# Fitting a helical minibinder to a PemK/MazF toxin

A single phenylalanine sits on a helix at our binding site, among leucines, isoleucines, a histidine and several charged residues. It belongs to the target, a type II toxin-antitoxin system PemK/MazF family toxin from the Burkholderia cepacia complex.

Target sequence: MIYRSANRQPVAGHVPDAGDIIWVNAGPTKGHEQDAFRPWVCLSGKAFNDASGLAHCVPCTTNVKDSPWEVEIPGLPKKTAALWAHGKTLDWRARGAVHYGETASEDVMNRIKLRIARLLDIPILK

The binder has 71 residues and meets the toxin with two helices.

Starting sequence: GEKEEEKEFEIRLLAAIIKKNKKKAKEALKKASGEDAKELKEAIKSYEKFLKAMKKFLKANGLTHLFPLLQ

In silico complex, binder last:
Amino acid sequence: MIYRSANRQPVAGHVPDAGDIIWVNAGPTKGHEQDAFRPWVCLSGKAFNDASGLAHCVPCTTNVKDSPWEVEIPGLPKKTAALWAHGKTLDWRARGAVHYGETASEDVMNRIKLRIARLLDIPILK
Amino acid sequence: GEKEEEKEFEIRLLAAIIKKNKKKAKEALKKASGEDAKELKEAIKSYEKFLKAMKKFLKANGLTHLFPLLQ
């Protein structure tokens, strides 16, 4: 589980950009919303996210199993991985997404995109 | 050039993800009932909303040649 520090402040007025780690309650039902408040890696770019109020994201986990369905995100306080096959479109504005300044590196983002592109048989441009 | 190609790749990737997930949700809905069907219908609406927003975004940014990706 990515830690939350009571001493860290949300970035005011943040618009998610590709690579940002945002915290969003994407839970399915009432009464379970606290369990659904979790970190996500944003894949869609800032201009689209700002214009639409939407962002396509993949969830993070600290229960890392070193499986092929995971891309590790180094540099965080706990061992963390992106679940690259479990992406979801989030209404980040309406759900009040929170950003604490954490990001996935360009290398991590490229690994996530490459895995998804290979799964979906999309030509690699680079 | 290179920045534009990266933007087009990202758009292609996102469109493929949403289209695939929408197709999977529609197929699953054929076999679903109760709350499962409700959740699948909401997911499909979310995917359709994303595709509409992407089309609007592409038009606003002079990228209408990419519209076929959203079909």
């Amino acid at each position: 589980m990515i830690y939350r520090s009571a001493n860290r402040q949300p970035v005011a007025g943040h618009v998610p950009d590709a690579g940002d780690i945002i915290w969003v309650n994407a839970g399915p039902t009432k009464g379970h919303e606290q369990d659904a408040f979790r970190p996500w890696v944003c894949l869609s770019g800032k201009a689209f996210n700002d214009a639409s109020g939407l962002a396509h994201c993949v969830p993070c986990t600290t229960n890392v199993k070193d499986s092929p369905w995971e891309v590790e995100i180094p540099g965080l306080p706990k061992k963390t991985a992106a679940l690259w096959a479990h992406g979801k479109t989030l209404d980040w504005r309406a759900r009040g997404a929170v950003h604490y300044g954490e990001t996935a590196s360009e290398d991590v983002m490229n690994r996530i995109k490459l895995r998804i592109a290979r799964l979906l048989d999309i030509p690699i441009l680079k | 050039g290179e920045k534009e190609e990266e933007k087009e790749f990202e758009i292609r990737l996102l469109a493929a993800i949403i289209k695939k997930n929408k197709k999977k949700a529609k197929e699953a809905l054929k076999k679903a009932s109760g709350e499962d069907a409700k959740e699948l219908k909401e997911a499909i609406k979310s995917y359709e909303k994303f595709l509409k927003a992407m089309k609007k975004f592409l038009k606003a940014n002079g990228l209408t040649h990419l519209f076929p990706l959203l079909q």

Each mutant carries substitutions in the binder and is compared with the parent, the best design so far. The structures and changes in binding described here are computed predictions, and none has been measured.

## 1. Ala53

Problem: Ala53, on the binder's second helix, rests against the target's Phe48. What happens with isoleucine in place of Ala53?

Solution: Computed binding goes down sharply, and the mutant cannot be placed reliably on the target. The space beside Phe48 is probably too tight for a branched side chain. Alanine stays.

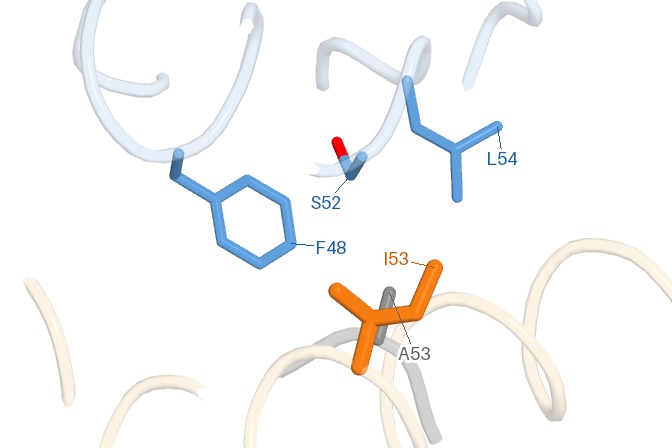
Isoleucine (orange) in place of Ala53 (gray), with target residues Phe48, Ser52 and Leu54 in blue. The close-ups each come from a single predicted structure, whose polar contacts are dashed; the discussion ignores those that don't recur across predictions.

## 2. Phe9

Problem: On the first helix, Phe9 touches the target's Leu125. How does tryptophan in place of Phe9 fare?

Solution: Predicted binding is improved, and this mutant becomes the parent. Trp9 keeps Leu125, reaches the target's Lys113 and Ala117, and hydrogen-bonds to its backbone at Pro123. The larger ring, with an NH that phenylalanine lacks, likely explains the gain. Binder Tyr47 also meets target Thr89.

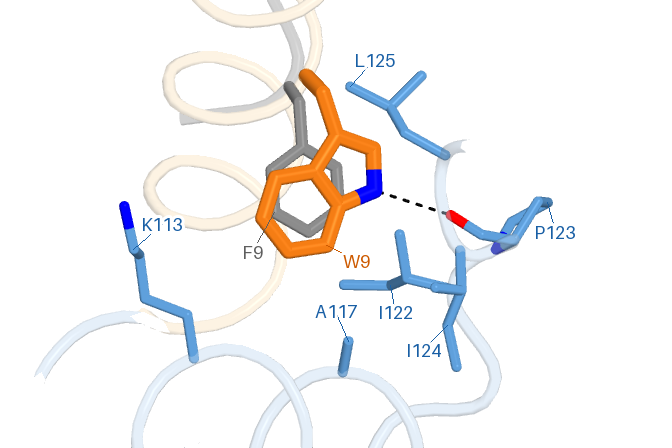
Tryptophan in place of Phe9, with target residues including Lys113, Ala117, Pro123 and Leu125.

## 3. Met54 and Phe57

Problem: Both of these second-helix residues contact target Phe48, and Phe57 also touches target Ala47. What about tryptophan in place of Met54 and isoleucine in place of Phe57?

Solution: Predicted binding is greatly reduced, with no dependable model of the complex. The fit around Phe48 may be disrupted, though either substitution could be responsible. Neither is kept.

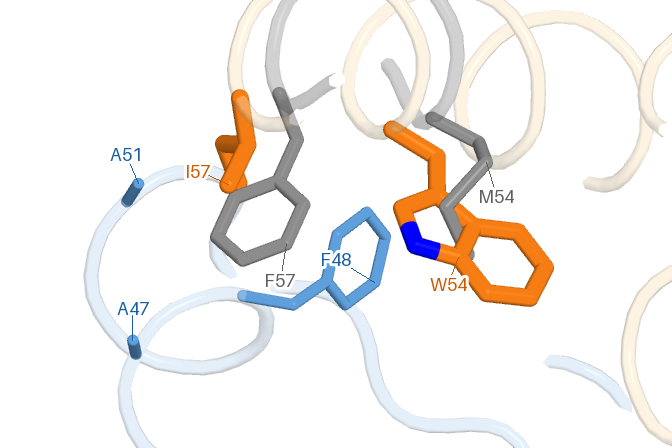
Tryptophan in place of Met54 and isoleucine in place of Phe57, with target Ala47, Phe48 and Ala51.

## 4. Glu5

Problem: Glu5, on the first helix, only grazes target Leu125. Does lysine in place of Glu5 matter?

Solution: Predicted binding is essentially unchanged, so the parent stays. Lysine brushes Leu125 just as lightly, suggesting that charge counts for little here.

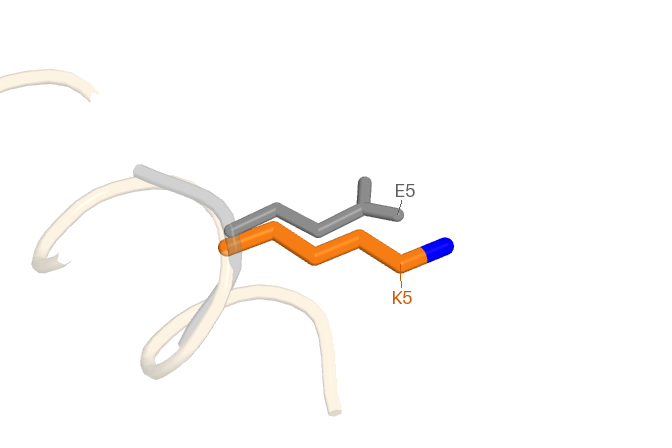
Lysine in place of Glu5, with no target residue near enough to draw.

## 5. Glu2

Problem: Glu2, early in the first helix, has no lasting contact with the target. What does lysine in place of Glu2 do?

Solution: Computed binding holds about level, and lysine is not kept. It finds no steady partner either, which may be why, although binder Trp9 picks up target Ile122.

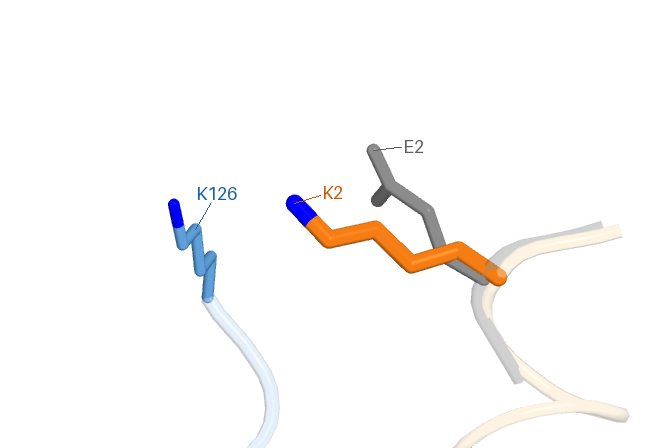
Lysine in place of Glu2, with target Lys126.

## 6. Leu13

Problem: Leu13, on the first helix, lies against Lys113, Ile116 and Ala117 of a target helix. What follows from aspartate in place of Leu13?

Solution: Computed binding goes far down, and no convincing bound arrangement emerges. Burying a short, charged side chain against nonpolar surface probably costs too much in lost hydration. Leucine remains.

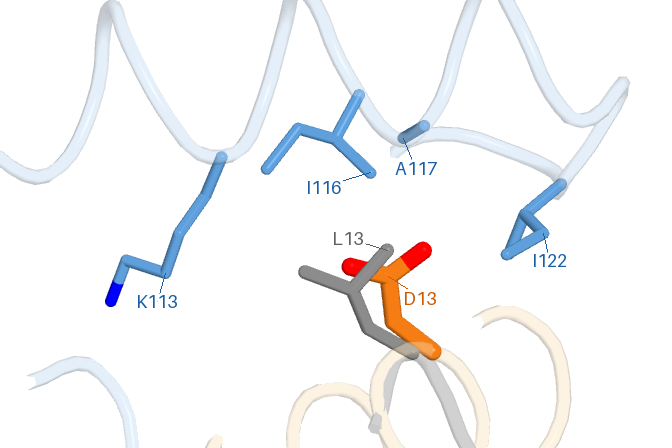
Aspartate in place of Leu13, overlaid on the parent's pose, with target Lys113, Ile116, Ala117 and Ile122.

## 7. Glu2 and Ala43

Problem: Neither Glu2 nor the second helix's Ala43 touches the target consistently. What comes of arginine in place of Glu2 with asparagine in place of Ala43?

Solution: Computed binding goes up, and both are carried forward. Arg2 has no steady partner, and Asn43 only skims target Lys88. Binder Trp9 gains target Ile122 and binder Ser46 gains target Thr89, while binder Met54 loses target Phe48. The interface may settle differently, but neither substitution can take the credit alone.

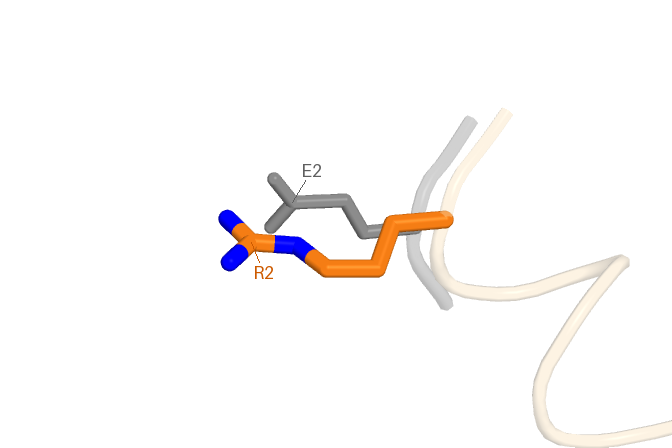
Arginine in place of Glu2, with no target residue close enough to show.

## 8. Phe50

Problem: From the second helix, Phe50 contacts the target's Phe48, Leu54, His56 and Thr89. How does leucine in place of Phe50 compare?

Solution: Predicted binding is much reduced, and the binder's position becomes uncertain. Leucine is hydrophobic too, but probably cannot span this patch as a flat ring does. Phenylalanine stays.

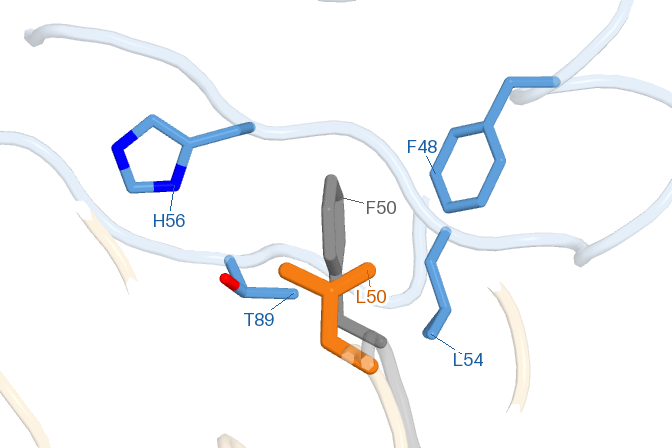
Leucine in place of Phe50, with target Phe48, Leu54, His56 and Thr89.

## 9. Arg12 and Glu42

Problem: Arg12, on the first helix, leans on target Ile122, while Glu42, on the second, grazes target Thr29. What happens with glutamate in place of Arg12 and lysine in place of Glu42?

Solution: Computed binding goes down steeply, leaving no trustworthy complex, and the pair is dropped. Glutamate may cover Ile122 less well than the longer arginine, but the two charge reversals cannot be separated.

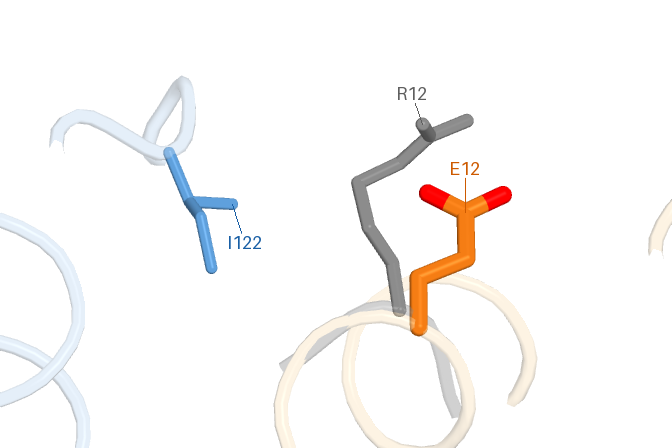
Glutamate in place of Arg12, overlaid on the parent's pose, with target Ile122.

## 10. Lys20

Problem: Lys20, on the first helix, lies against target Leu120. What is the effect of histidine in place of Lys20?

Solution: Predicted binding is improved, giving a new parent. His20 still contacts Leu120, and binder Arg2 now reaches target Leu125. A mostly uncharged ring may suit a leucine neighbor better than lysine does.

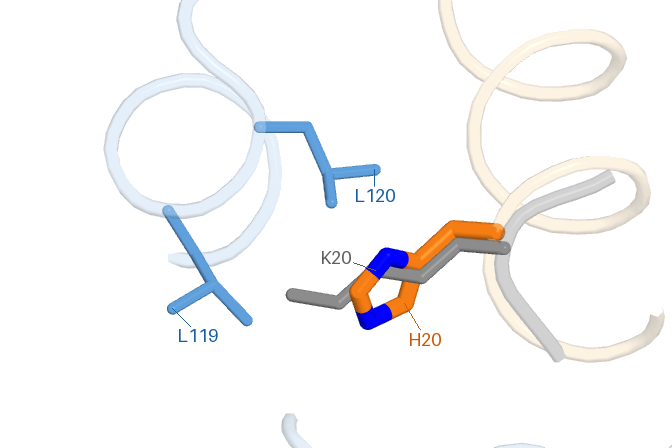
Histidine in place of Lys20, with target Leu119 and Leu120.

## 11. Glu10 and Lys49

Problem: Glu10, on the first helix, forms a salt bridge with target Lys113, as does the second helix's Lys49 with target Asp91. What about leucine in place of Glu10 and arginine in place of Lys49?

Solution: Predicted binding is about the same, and the parent stands. Leu10 gives up the bridge and only brushes target Leu43 and Lys113, while binder Trp9 loses target Ile122. Arg49 keeps its bridge and adds target Leu54. These changes may offset each other, or each may be minor.

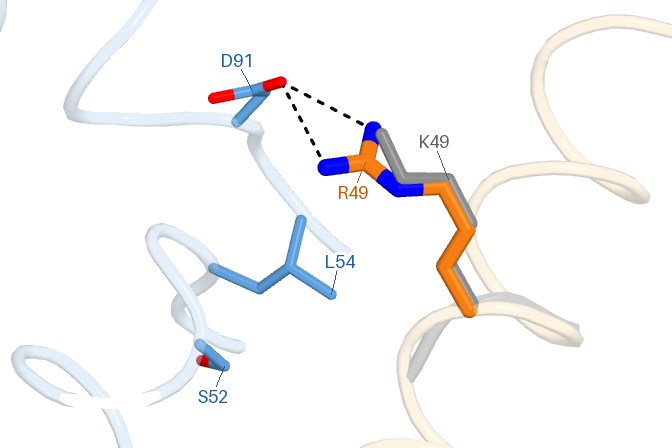
Arginine in place of Lys49, with target Ser52, Leu54 and Asp91.

## 12. Ala16 and Asn43

Problem: Ala16, on the first helix, sits against target Ile122, and Asn43 skims target Lys88. How do tyrosine in place of Ala16 and glutamine in place of Asn43 fare?

Solution: Computed binding goes down by a wide margin, so neither is kept. Both positions retain their partners, but binder Arg2, Trp9 and Leu13 lose target Leu125, Ile122 and Ile116, respectively. The bulky tyrosine may wedge the first helix away, though glutamine could contribute.

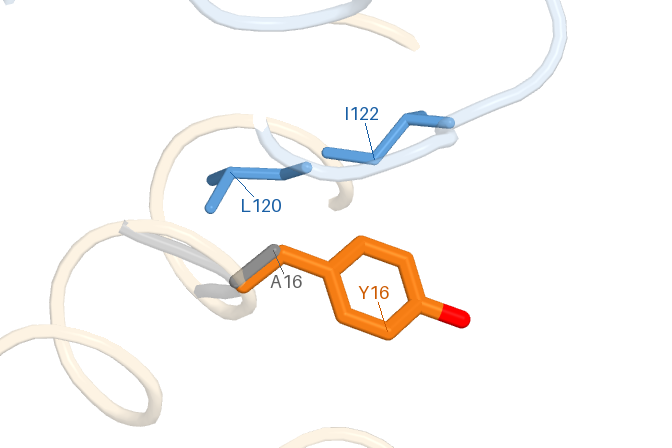
Tyrosine in place of Ala16, with target Leu120 and Ile122.

## 13. His20

Problem: His20 rests on target Leu120. Does phenylalanine in place of His20 make a difference?

Solution: Computed binding hardly moves, and histidine stays. Phe20 also contacts Leu120, while binder Trp9 loses target Ile122. Either ring seems to serve, so histidine's nitrogens are probably not essential.

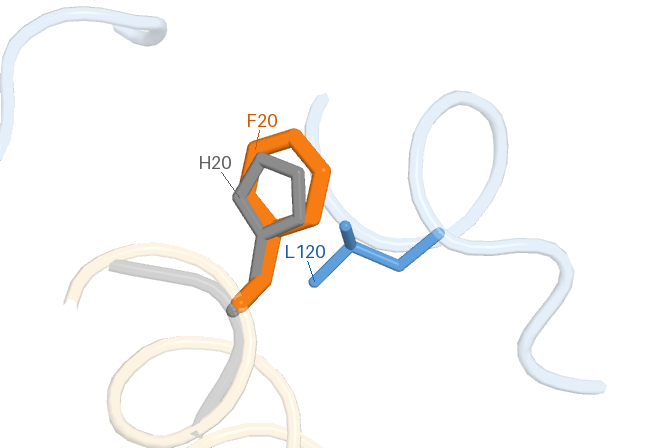
Phenylalanine in place of His20, with target Leu120.

## 14. Trp9

Problem: Trp9 touches the target's Lys113, Ala117, Ile122 and Leu125 and hydrogen-bonds to its Pro123 backbone. What does isoleucine in place of Trp9 do?

Solution: Predicted binding is reduced, so tryptophan remains. Ile9 merely grazes Leu125, and the hydrogen bond is gone. Binder Arg2 and Glu6 lose Leu125, and binder Leu13 loses target Ile116. The large ring likely helps seat this whole stretch of helix.

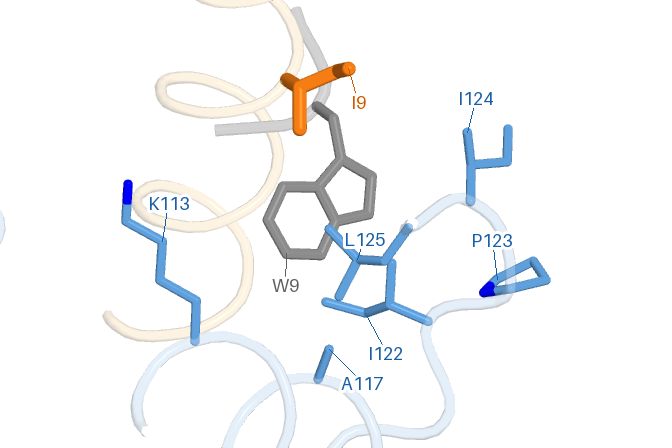
Isoleucine in place of Trp9, with target residues including Lys113, Ala117, Ile122, Pro123 and Leu125.

## 15. Lys49

Problem: Lys49 pairs with target Asp91. What does arginine in place of Lys49 do by itself?

Solution: Predicted binding is practically unchanged, and lysine is retained. Arginine preserves the salt bridge and adds target Leu54, so either positive side chain appears adequate. This also hints that losing the Glu10 bridge in mutant 11 costs little.

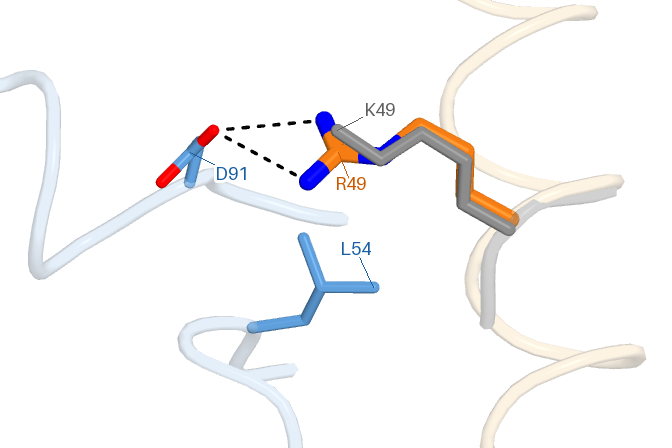
Arginine in place of Lys49, with target Leu54 and Asp91.

## 16. Tyr47

Problem: Tyr47, on the second helix, lies against Thr89 on a target strand. How does glutamine in place of Tyr47 compare?

Solution: Computed binding stays roughly level, and the parent is kept. Gln47 hydrogen-bonds to Thr89, perhaps making up for the lost ring contact.

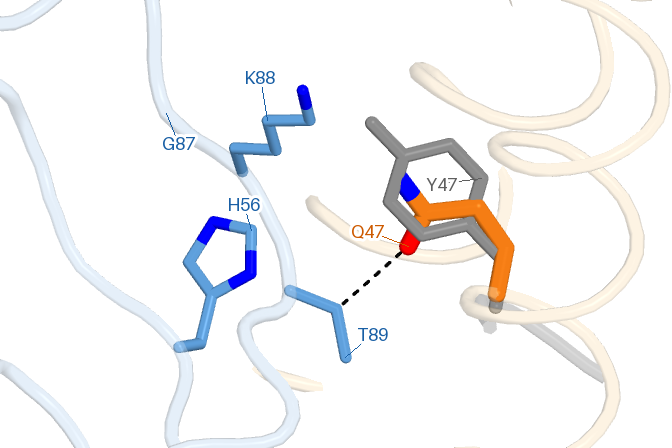
Glutamine in place of Tyr47, with target His56, Gly87, Lys88 and Thr89.

## What this target wants

The best design is mutant 10, whose predicted binding is greatly improved over the start and whose interface is modelled with confidence. It has arginine in place of Glu2, tryptophan in place of Phe9, histidine in place of Lys20 and asparagine in place of Ala43.

Final sequence: GRKEEEKEWEIRLLAAIIKHNKKKAKEALKKASGEDAKELKENIKSYEKFLKAMKKFLKANGLTHLFPLLQ

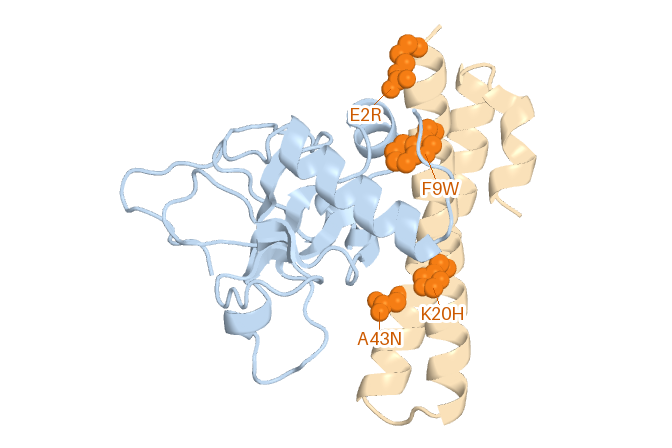
The final complex, with the target pale blue, the binder pale orange and side chains that differ from the start as orange spheres.

On the binder's first helix, the predictions favor a largely nonpolar face along the target's Lys113 to Leu125. Position 9 prefers tryptophan, which combines broad contact with a backbone hydrogen bond. Position 13 suits leucine, and position 20 a ring against target Leu120. Binder Leu14, Ile17 and Ile18 contact target His56, but remain untested.

On the second helix, they favor aromatic Phe50 and small Ala53 beside target Phe48, with binder Met54 and Phe57 best left as they are. There is more freedom nearby: lysine or arginine at 49 opposite target Asp91, and tyrosine or glutamine at 47.

The predictions argue against a negative charge at 13, a smaller aliphatic side chain at 9 or 50, and branched bulk at 53. A large ring at 16 and charge reversals at 12 and 42 also look risky, though that evidence comes only from paired substitutions.